# Swapping residues in a nanobody against a DUF5662 family protein

The target is a bacterial DUF5662 family protein.

Target sequence: MFESLCLSPTLRYAWLTVRHKVYVLQAGRRTGAPLLNLLLHDWHKFTPSELPHYARQFFGPADDPLGFSFAWHHHQALGKHHWEYWVMVSGHGRGGYPDGAALPMPERYVREMVADWLGASKAYDGAFPTSLSTWPRWQANFDRITLHPQTRRQAYAVAAAAVGT

Starting nanobody, numbered sequentially along the chain: DVQLVESGGGSVQAGGSLRLSCAASGRTSGIDIYAWFRQAPGKEREFVVAIDLDDDSISYADSVKGRFTISVDNAKDTVYLQMNSLKPEDTAVYYCAAKRFLRRTGRLDDYWGLGTQVTVSS

Structure prediction before any mutation:
């Protein structure tokens, strides 16, 4: 209550984002993600095209869901550590086209992606997970996302190693 | 607003070589990735190779590593696939694909060619 009255939605989201970046940096030690990738992680969240929409959605009236959706899609398109970037979708081309397919993610982005998931668990759920089986975000999402088989094997190996430390 | 046209497909005996071309036309600025996929009759589409134009990194499928080489001529907006030591299991329709990123809007667009047939006989 008191903190809500003293901080704007923008400041609250900016602080959450800073905390998230710190936790991603910590998690990146476990996953072996390159330091530069970790430092630049999610920098677009501080831009005018993204920050106001996230602040409004998470700490404000949440009354512009279309604006939030556009900001989120923009964010996913700019971050190669998001698996969605690596999916080729059908239906965007001209004329006849085959079904969509996944591209392999480069290893550095797989390691950053797993660090991102670990950092989110700390930032939003309060703790780093200690096993895959007890990691709620992993259990809810890993089998539902679209990954090239090579990427899926690597992400699993990176995540399993990172939580075992 | 991007069109991809493949050429260079054909029939070849096992052990032979082919070079596929994919010419991109239209609004080609902002293409981040070129890729080749293939699909044999009755099988799912299979990733072959991609090149990321931001850092020139290349990813090959394990089944083609050491035999296939991707290259790009940025001046001609053309991507090539050199296929050496061809095997009957390489028989498929080969599709060129491109991913374009529009930085001003954050829009990602995916484009596919219509494909070119490659047939490798034993």
């Amino acid at each position: 209550m008191f903190e809500s009255l003293c901080l704007s939605p923008t400041l609250r989201y900016a602080w959450l984002t800073v905390r998230h970046k710190v936790y991603v940096l910590q998690a990146g030690r476990r996953t072996g993600a390159p330091l530069l990738n970790l430092l630049l992680h999610d920098w677009h969240k501080f831009t005018p095209s993204e920050l106001p929409h996230y602040a409004r959605q998470f700490f404000g009236p949440a009354d512009d869901p279309l604006g939030f959706s556009f900001a989120w899609h923009h964010h996913q398109a700019l971050g190669k550590h998001h698996w969605e970037y690596w999916v080729m979708v059908s239906g965007h081309g001209r004329g006849g086209y085959p079904d969509g397919a996944a591209l392999p993610m480069p290893e550095r982005y797989v390691r950053e992606m797993v660090a991102d998931w670990l950092g989110a668990s700390k930032a939003y759920d309060g703790a780093f997970p200690t096993s895959l089986s007890t990691w709620p975000r992993w259990q809810a999402n890993f089998d539902r996302i679209t990954l090239h088989p090579q990427t899926r094997r690597q992400a699993y190996a990176v995540a399993a190693a990172a939580v075992g430390t | 607003d991007v069109q991809l046209v493949e050429s260079g497909g054909g029939s070849v005996q096992a052990g032979g070589s082919l070079r596929l071309s994919c010419a991109a036309s239209g609004r080609t600025s902002g293409i981040d990735i070129y890729a080749w996929f293939r699909q044999a009759p009755g099988k799912e589409r299979e990733f072959v190779v991609a090149i990321d134009l931001d850092d020139d990194s290349i990813s090959y499928a394990d089944s083609v590593k050491g035999r296939f080489t991707i290259s790009v001529d940025n001046a001609k907006d053309t991507v090539y696939l050199q296929m050496n030591s061809l095997k009957p299991e390489d028989t498929a329709v080969y599709y060129c694909a491109a991913k374009r990123f529009l930085r001003r809007t954050g829009r990602l667009d995916d484009y596919w060619g219509l494909g070119t047939q490659v047939t490798v006989s034993s």

Every structure and binding outcome here is a computed prediction, with no experimental measurement behind it.

## Step 1: Asp110 to Asn

The starting design is our first template. Its Asp110, in CDR3, rests against target Met88 and Val89 and hydrogen-bonds to the Val89 backbone. What happens to affinity when it becomes Asn?

Prediction: Affinity falls.

The variant has no reliable binding pose, so contacts cannot explain the loss. The template keeps Asp110.

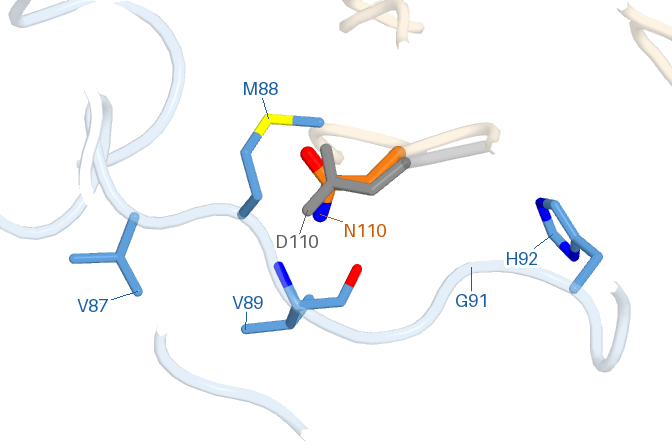
Asp110 to Asn near target Val87, Met88 and Val89, with the old side chain gray, the new one orange and the target blue. Each close-up shows one of several predicted models, with close polar atoms joined by dashes; the text follows the consensus of the predictions, so the two can differ.

## Step 2: Ser57 to Asp

Ser57, in CDR2, makes no lasting contact with the target. True or false: swapping it for Asp would favor binding.

Prediction: True.

Asp57 forms a salt bridge with target Arg108, while binder Asp55 gains a salt bridge to target Lys80 and a hydrogen bond to Tyr109. Extra negative charge likely suits this basic patch. The variant becomes the template.

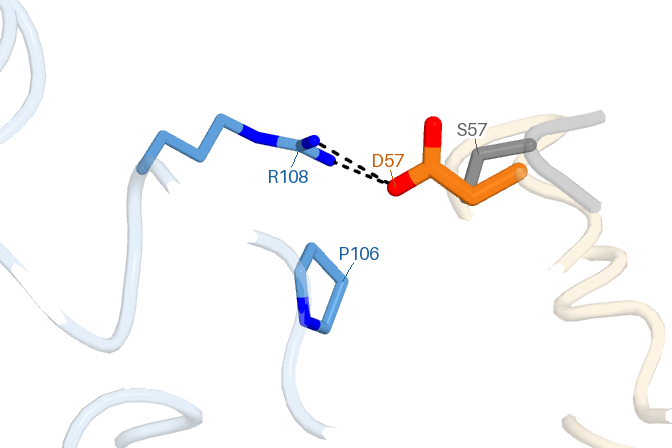
Ser57 to Asp beside target Pro106 and Arg108.

## Step 3: Phe101 to Gly

Phe101, in CDR3, lies against Ala77 and Leu78 on a target helix. Is the binder improved by Gly here?

Prediction: It appears not; binding worsens.

Gly loses those contacts, and binder Lys99 loses its hydrogen bond to the target's Val87 backbone. Leaving the nonpolar patch uncovered is the likely cost. Phe101 stays.

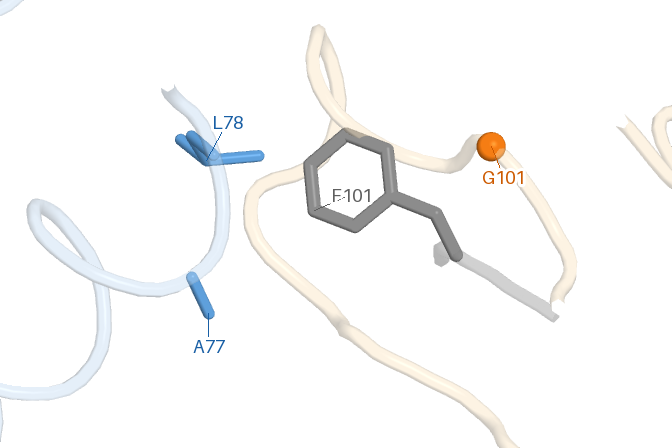
Phe101 to Gly beside target Ala77 and Leu78.

## Step 4: Asp54 to Glu

Asp54, in CDR2, forms a salt bridge with target Lys80. How does affinity respond to the longer Glu?

Prediction: Affinity holds about steady.

Glu makes the same bridge, suggesting that charge matters more here than reach. The template keeps Asp54.

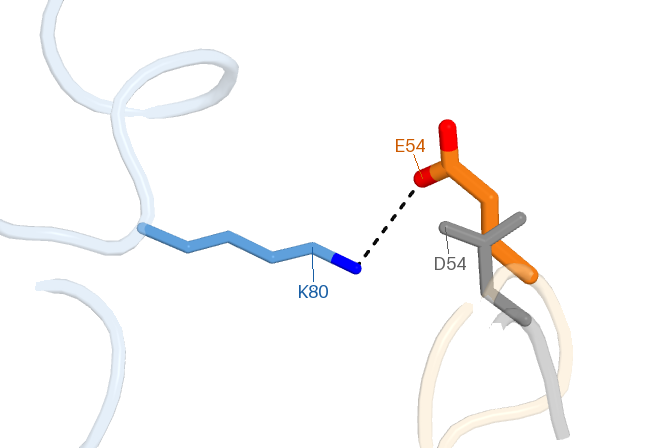
Asp54 to Glu beside target Lys80.

## Step 5: Ala35 to Phe

Ala35, in CDR1, only grazes target Leu103. True or false: Phe here would favor binding.

Prediction: False; it would strongly disfavor binding.

No dependable pose emerges. The ring may be too large for a spot already close to Leu103, though no contacts confirm this. Ala35 stays.

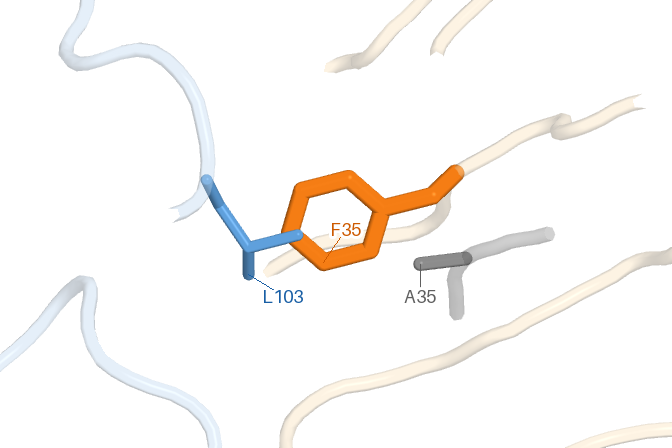
Ala35 to Phe near target Leu103.

## Step 6: Lys99 to Gln

Lys99, in CDR3, hydrogen-bonds to the backbone of target Tyr85 and Val87 and leans on Tyr85 and Met88. Does Gln improve the binder?

Prediction: It appears not; binding becomes much worse.

The complex has no trustworthy pose. Plausibly, the shorter, neutral Gln cannot replace a charged amine reaching toward backbone carbonyls. Lys99 stays.

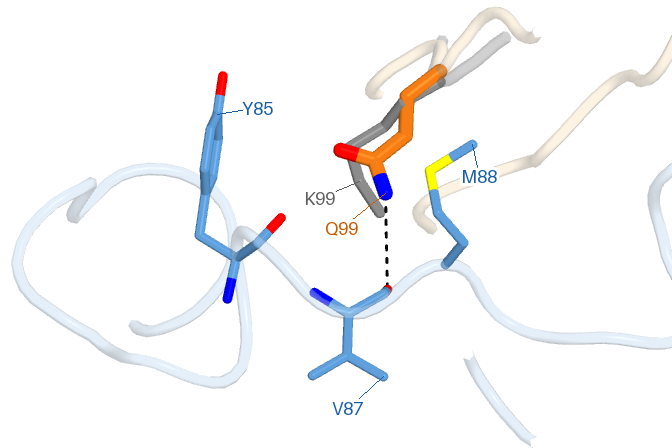
Lys99 to Gln near target Tyr85, Val87 and Met88.

## Step 7: Phe101 to Ile and Asp110 to Met

In CDR3, Phe101 covers target Ala77 and Leu78, while Asp110 touches Met88 and Val89 and bonds to the latter's backbone. What happens to affinity with Ile and Met in their places?

Prediction: Affinity falls.

Ile101 keeps the helix contacts and adds target Tyr85. Met110 keeps its packing but loses the hydrogen bond. Despite some gains elsewhere, binder Lys99 and Leu108 stop packing against target Tyr85, and binder Trp112 leaves Met88. Either swap could be responsible, and neither is kept.

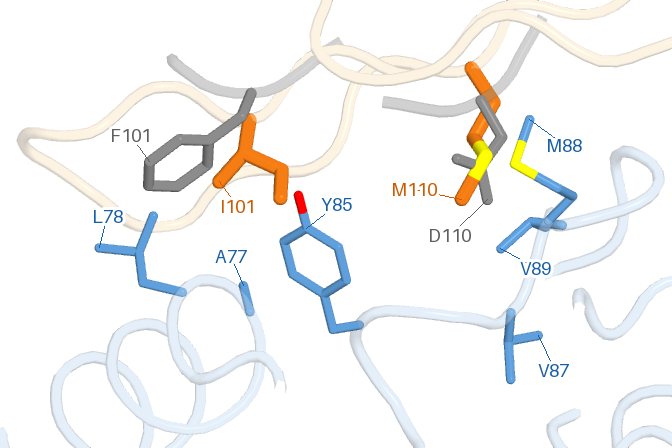
Phe101 to Ile and Asp110 to Met among target Ala77, Leu78, Tyr85, Met88 and Val89.

## Step 8: Lys99 to Leu

Lys99 both bonds to the target backbone at Tyr85 and Val87 and touches Tyr85 and Met88. True or false: nonpolar Leu would favor binding.

Prediction: False; it would disfavor binding.

Leu99 contacts target Met88 and Leu103, but the hydrogen bonds vanish and the pose shifts, trading several contacts elsewhere. Together with the Gln result, this suggests that the amine helps hold the binder in place. Lys99 remains.

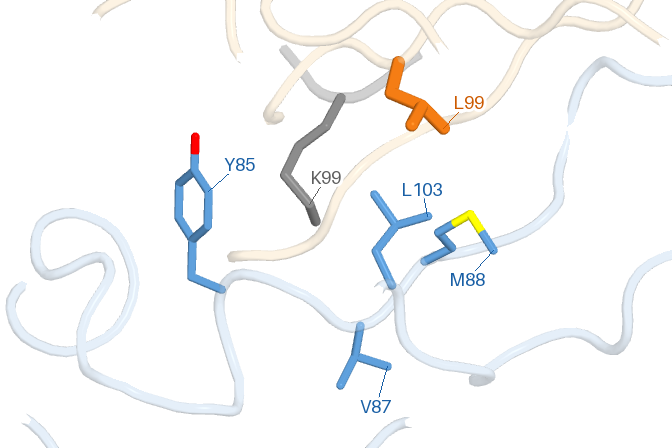
Lys99 to Leu among target Tyr85, Val87, Met88 and Leu103.

## Step 9: Ile33 to Leu and Arg107 to Tyr

Ile33, in CDR1, nestles against target Tyr85, Trp86 and Leu103. Arg107, in CDR3, just brushes target His73. Is the binder improved by Leu33 with Tyr107?

Prediction: It appears not; little changes.

Leu33 retains only Leu103, Tyr107 meets target Phe70, and binder Ser59 loses target Pro104. Gains and losses may cancel, or both swaps may be mild. The template is unchanged.

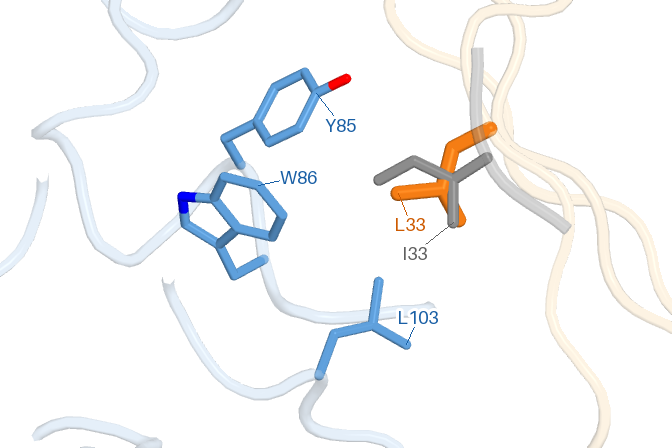
Ile33 to Leu, one of the paired swaps, beside target Tyr85, Trp86 and Leu103.

## Step 10: Asp32 to Leu and Asp52 to Glu

Asp32, in CDR1, hydrogen-bonds to target Tyr85, and Asp52, in CDR2, forms a salt bridge with target Lys80. What do Leu32 and Glu52 together do to affinity?

Prediction: Affinity rises sharply.

Leu32 lies against Tyr85. Glu52 keeps the salt bridge, hydrogen-bonds to Tyr85 and fits against Lys80, Tyr85 and Trp86. Binder Ala50, Asp54 and Asp57 gain packing, although Lys99 loses its bond to the Tyr85 backbone.

The longer acid seems to take over the polar job at Tyr85 while Leu supplies nonpolar cover, but their contributions cannot be separated. Both enter the template.

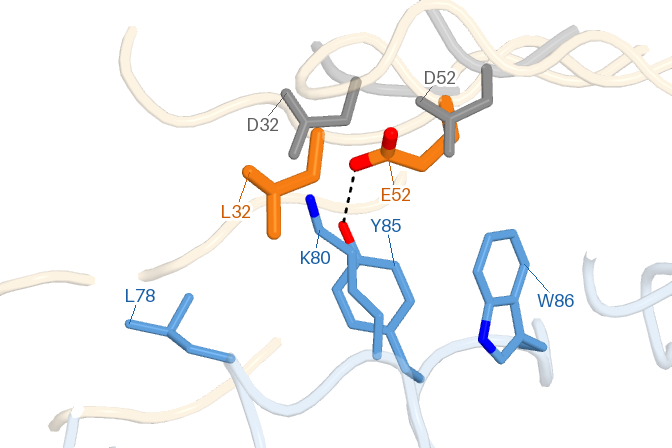
Asp32 to Leu and Asp52 to Glu around target Lys80, Tyr85 and Trp86.

## Step 11: Ile33 to Ser

In the updated template, Ile33 touches target Tyr85 and Leu103. True or false: Ser here would favor binding.

Prediction: False; it would strongly disfavor binding.

Ser33 makes no stable contact, and neighboring interactions rearrange, with binder Asp55 losing its bond to target Tyr109. Since Leu was tolerated in an earlier pair, the position probably needs nonpolar bulk against Leu103. Ile33 stays.

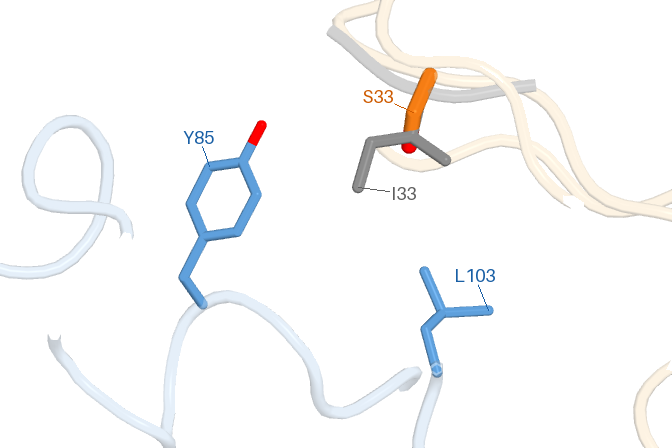
Ile33 to Ser beside target Tyr85 and Leu103.

## Step 12: Asp57 to Arg

Asp57, in CDR2, touches target Pro106 and pairs with Arg108. Does Arg at this position improve the binder?

Prediction: It appears not; binding worsens.

A positive charge now sits near target Arg108, and binder Glu52 loses its hydrogen bond to target Tyr85. Repulsion replacing attraction is the likely cause, consistent with Asp outperforming Ser. Asp57 stays.

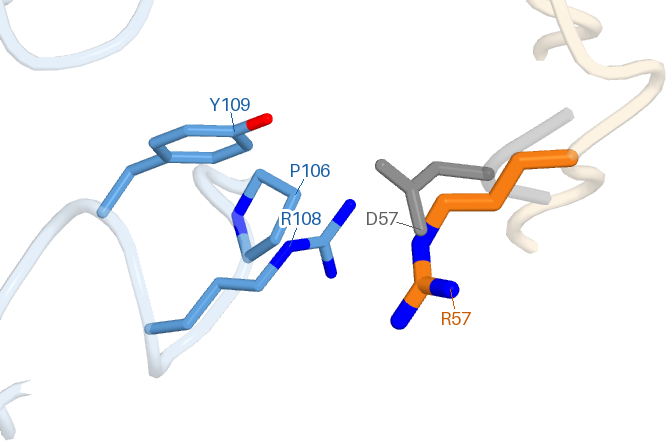
Asp57 to Arg near target Pro106, Arg108 and Tyr109.

## Step 13: Asp109 to Pro

Asp109, in CDR3, makes only glancing contact with target His92. What happens to affinity with Pro?

Prediction: Affinity falls steeply.

No convincing pose is found, and the faint original contact does not explain so large a loss. Proline restricts the backbone and may distort the loop carrying binder Leu108 and Asp110. Asp109 stays.

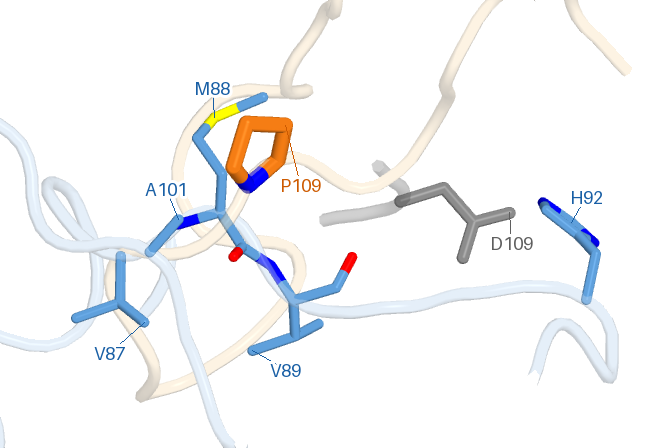
Asp109 to Pro, overlaid on the template's pose, near target Met88, Val89 and His92.

## Step 14: Gly106 to Asn and Asp110 to Asn

In CDR3, Gly106 shares a backbone hydrogen bond with target His74, while Asp110 holds target Met88 and Val89. True or false: Asn at both positions would favor binding.

Prediction: False; binding would be essentially unaffected.

Asn106 bonds to the target's Phe70 backbone and touches His73 and His74. Asn110 keeps the old contacts and adds hydrogen bonds to target Val87 and Gly91, so extra bonds need not improve a design.

Asn110 alone hurt the starting design. Either Asn106 or the intervening template changes may explain the difference. Neither swap is kept.

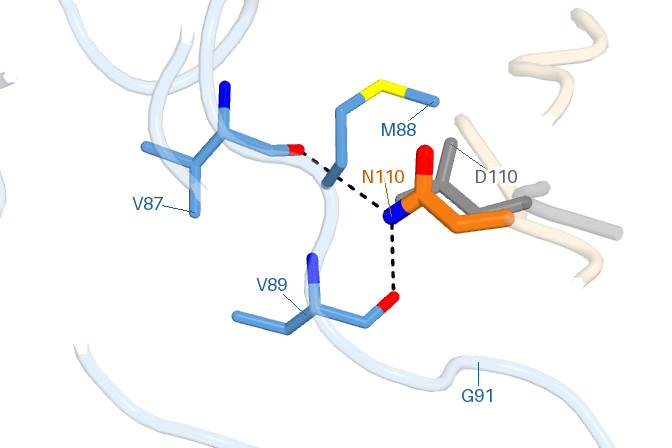
Asp110 to Asn, one of the paired swaps, beside target Val87, Met88, Val89 and Gly91.

## Step 15: Phe101 to Trp and Tyr111 to Leu

Phe101 covers target Ala77 and Leu78, while Tyr111, also in CDR3, has no persistent target contact. Is the binder improved by Trp101 with Leu111?

Prediction: It appears not; binding worsens.

Trp101 extends its contacts to target His74, and Leu111 remains unengaged. Binder Leu108 loses target Tyr85, and binder Trp112 loses target Ala101. The bigger ring may disturb CDR3, or Tyr111 may have supported it. Both swaps are dropped.

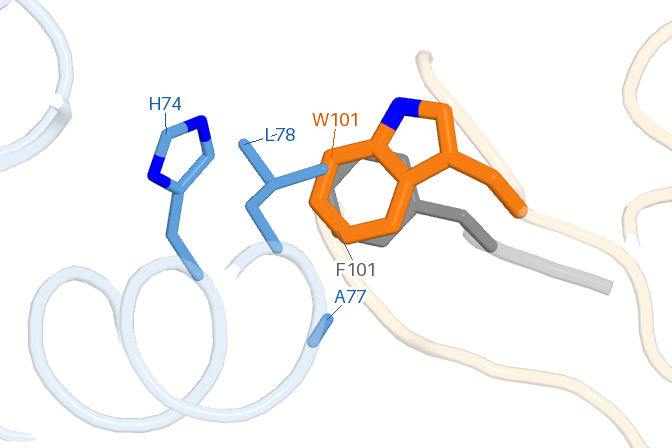
Phe101 to Trp, one of the paired swaps, beside target His74, Ala77 and Leu78.

## The final template

The best design comes from step 10 and carries Ser57 to Asp, Asp32 to Leu and Asp52 to Glu. It is predicted to bind far better than the start, with moderate confidence in the modelled interface.

Final sequence: DVQLVESGGGSVQAGGSLRLSCAASGRTSGILIYAWFRQAPGKEREFVVAIELDDDDISYADSVKGRFTISVDNAKDTVYLQMNSLKPEDTAVYYCAAKRFLRRTGRLDDYWGLGTQVTVSS

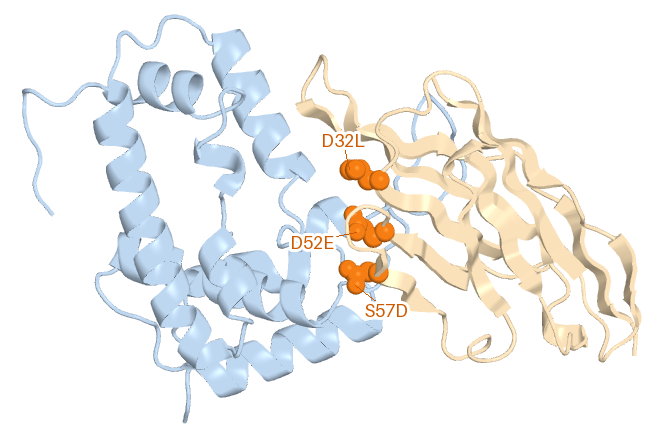
The final complex, with the target pale blue, the binder pale orange and side chains that differ from the start as orange spheres.

## What this target wants

The predictions favor an acidic CDR2 facing target Lys80 and Arg108: Glu52, Asp or Glu at 54, Asp55 and Asp57. They also favor nonpolar cover, with Leu32 (tested only alongside Glu52) and Ile33 against target Tyr85, and Ile33 against Leu103. Framework Phe37, Phe47 and Trp112 extend that cover across target Met88 and Leu103, though they were never varied.

In CDR3, they favor Lys99 reaching the target's Val87 backbone, Phe101 over Ala77 and Leu78, and a residue at 110 that bonds to the Val89 backbone, with Asp the safer choice.

They argue against positive charge at binder position 57, small side chains at 33 or 101, a bulky ring at 35, neutral replacements for Lys99 and proline at 109.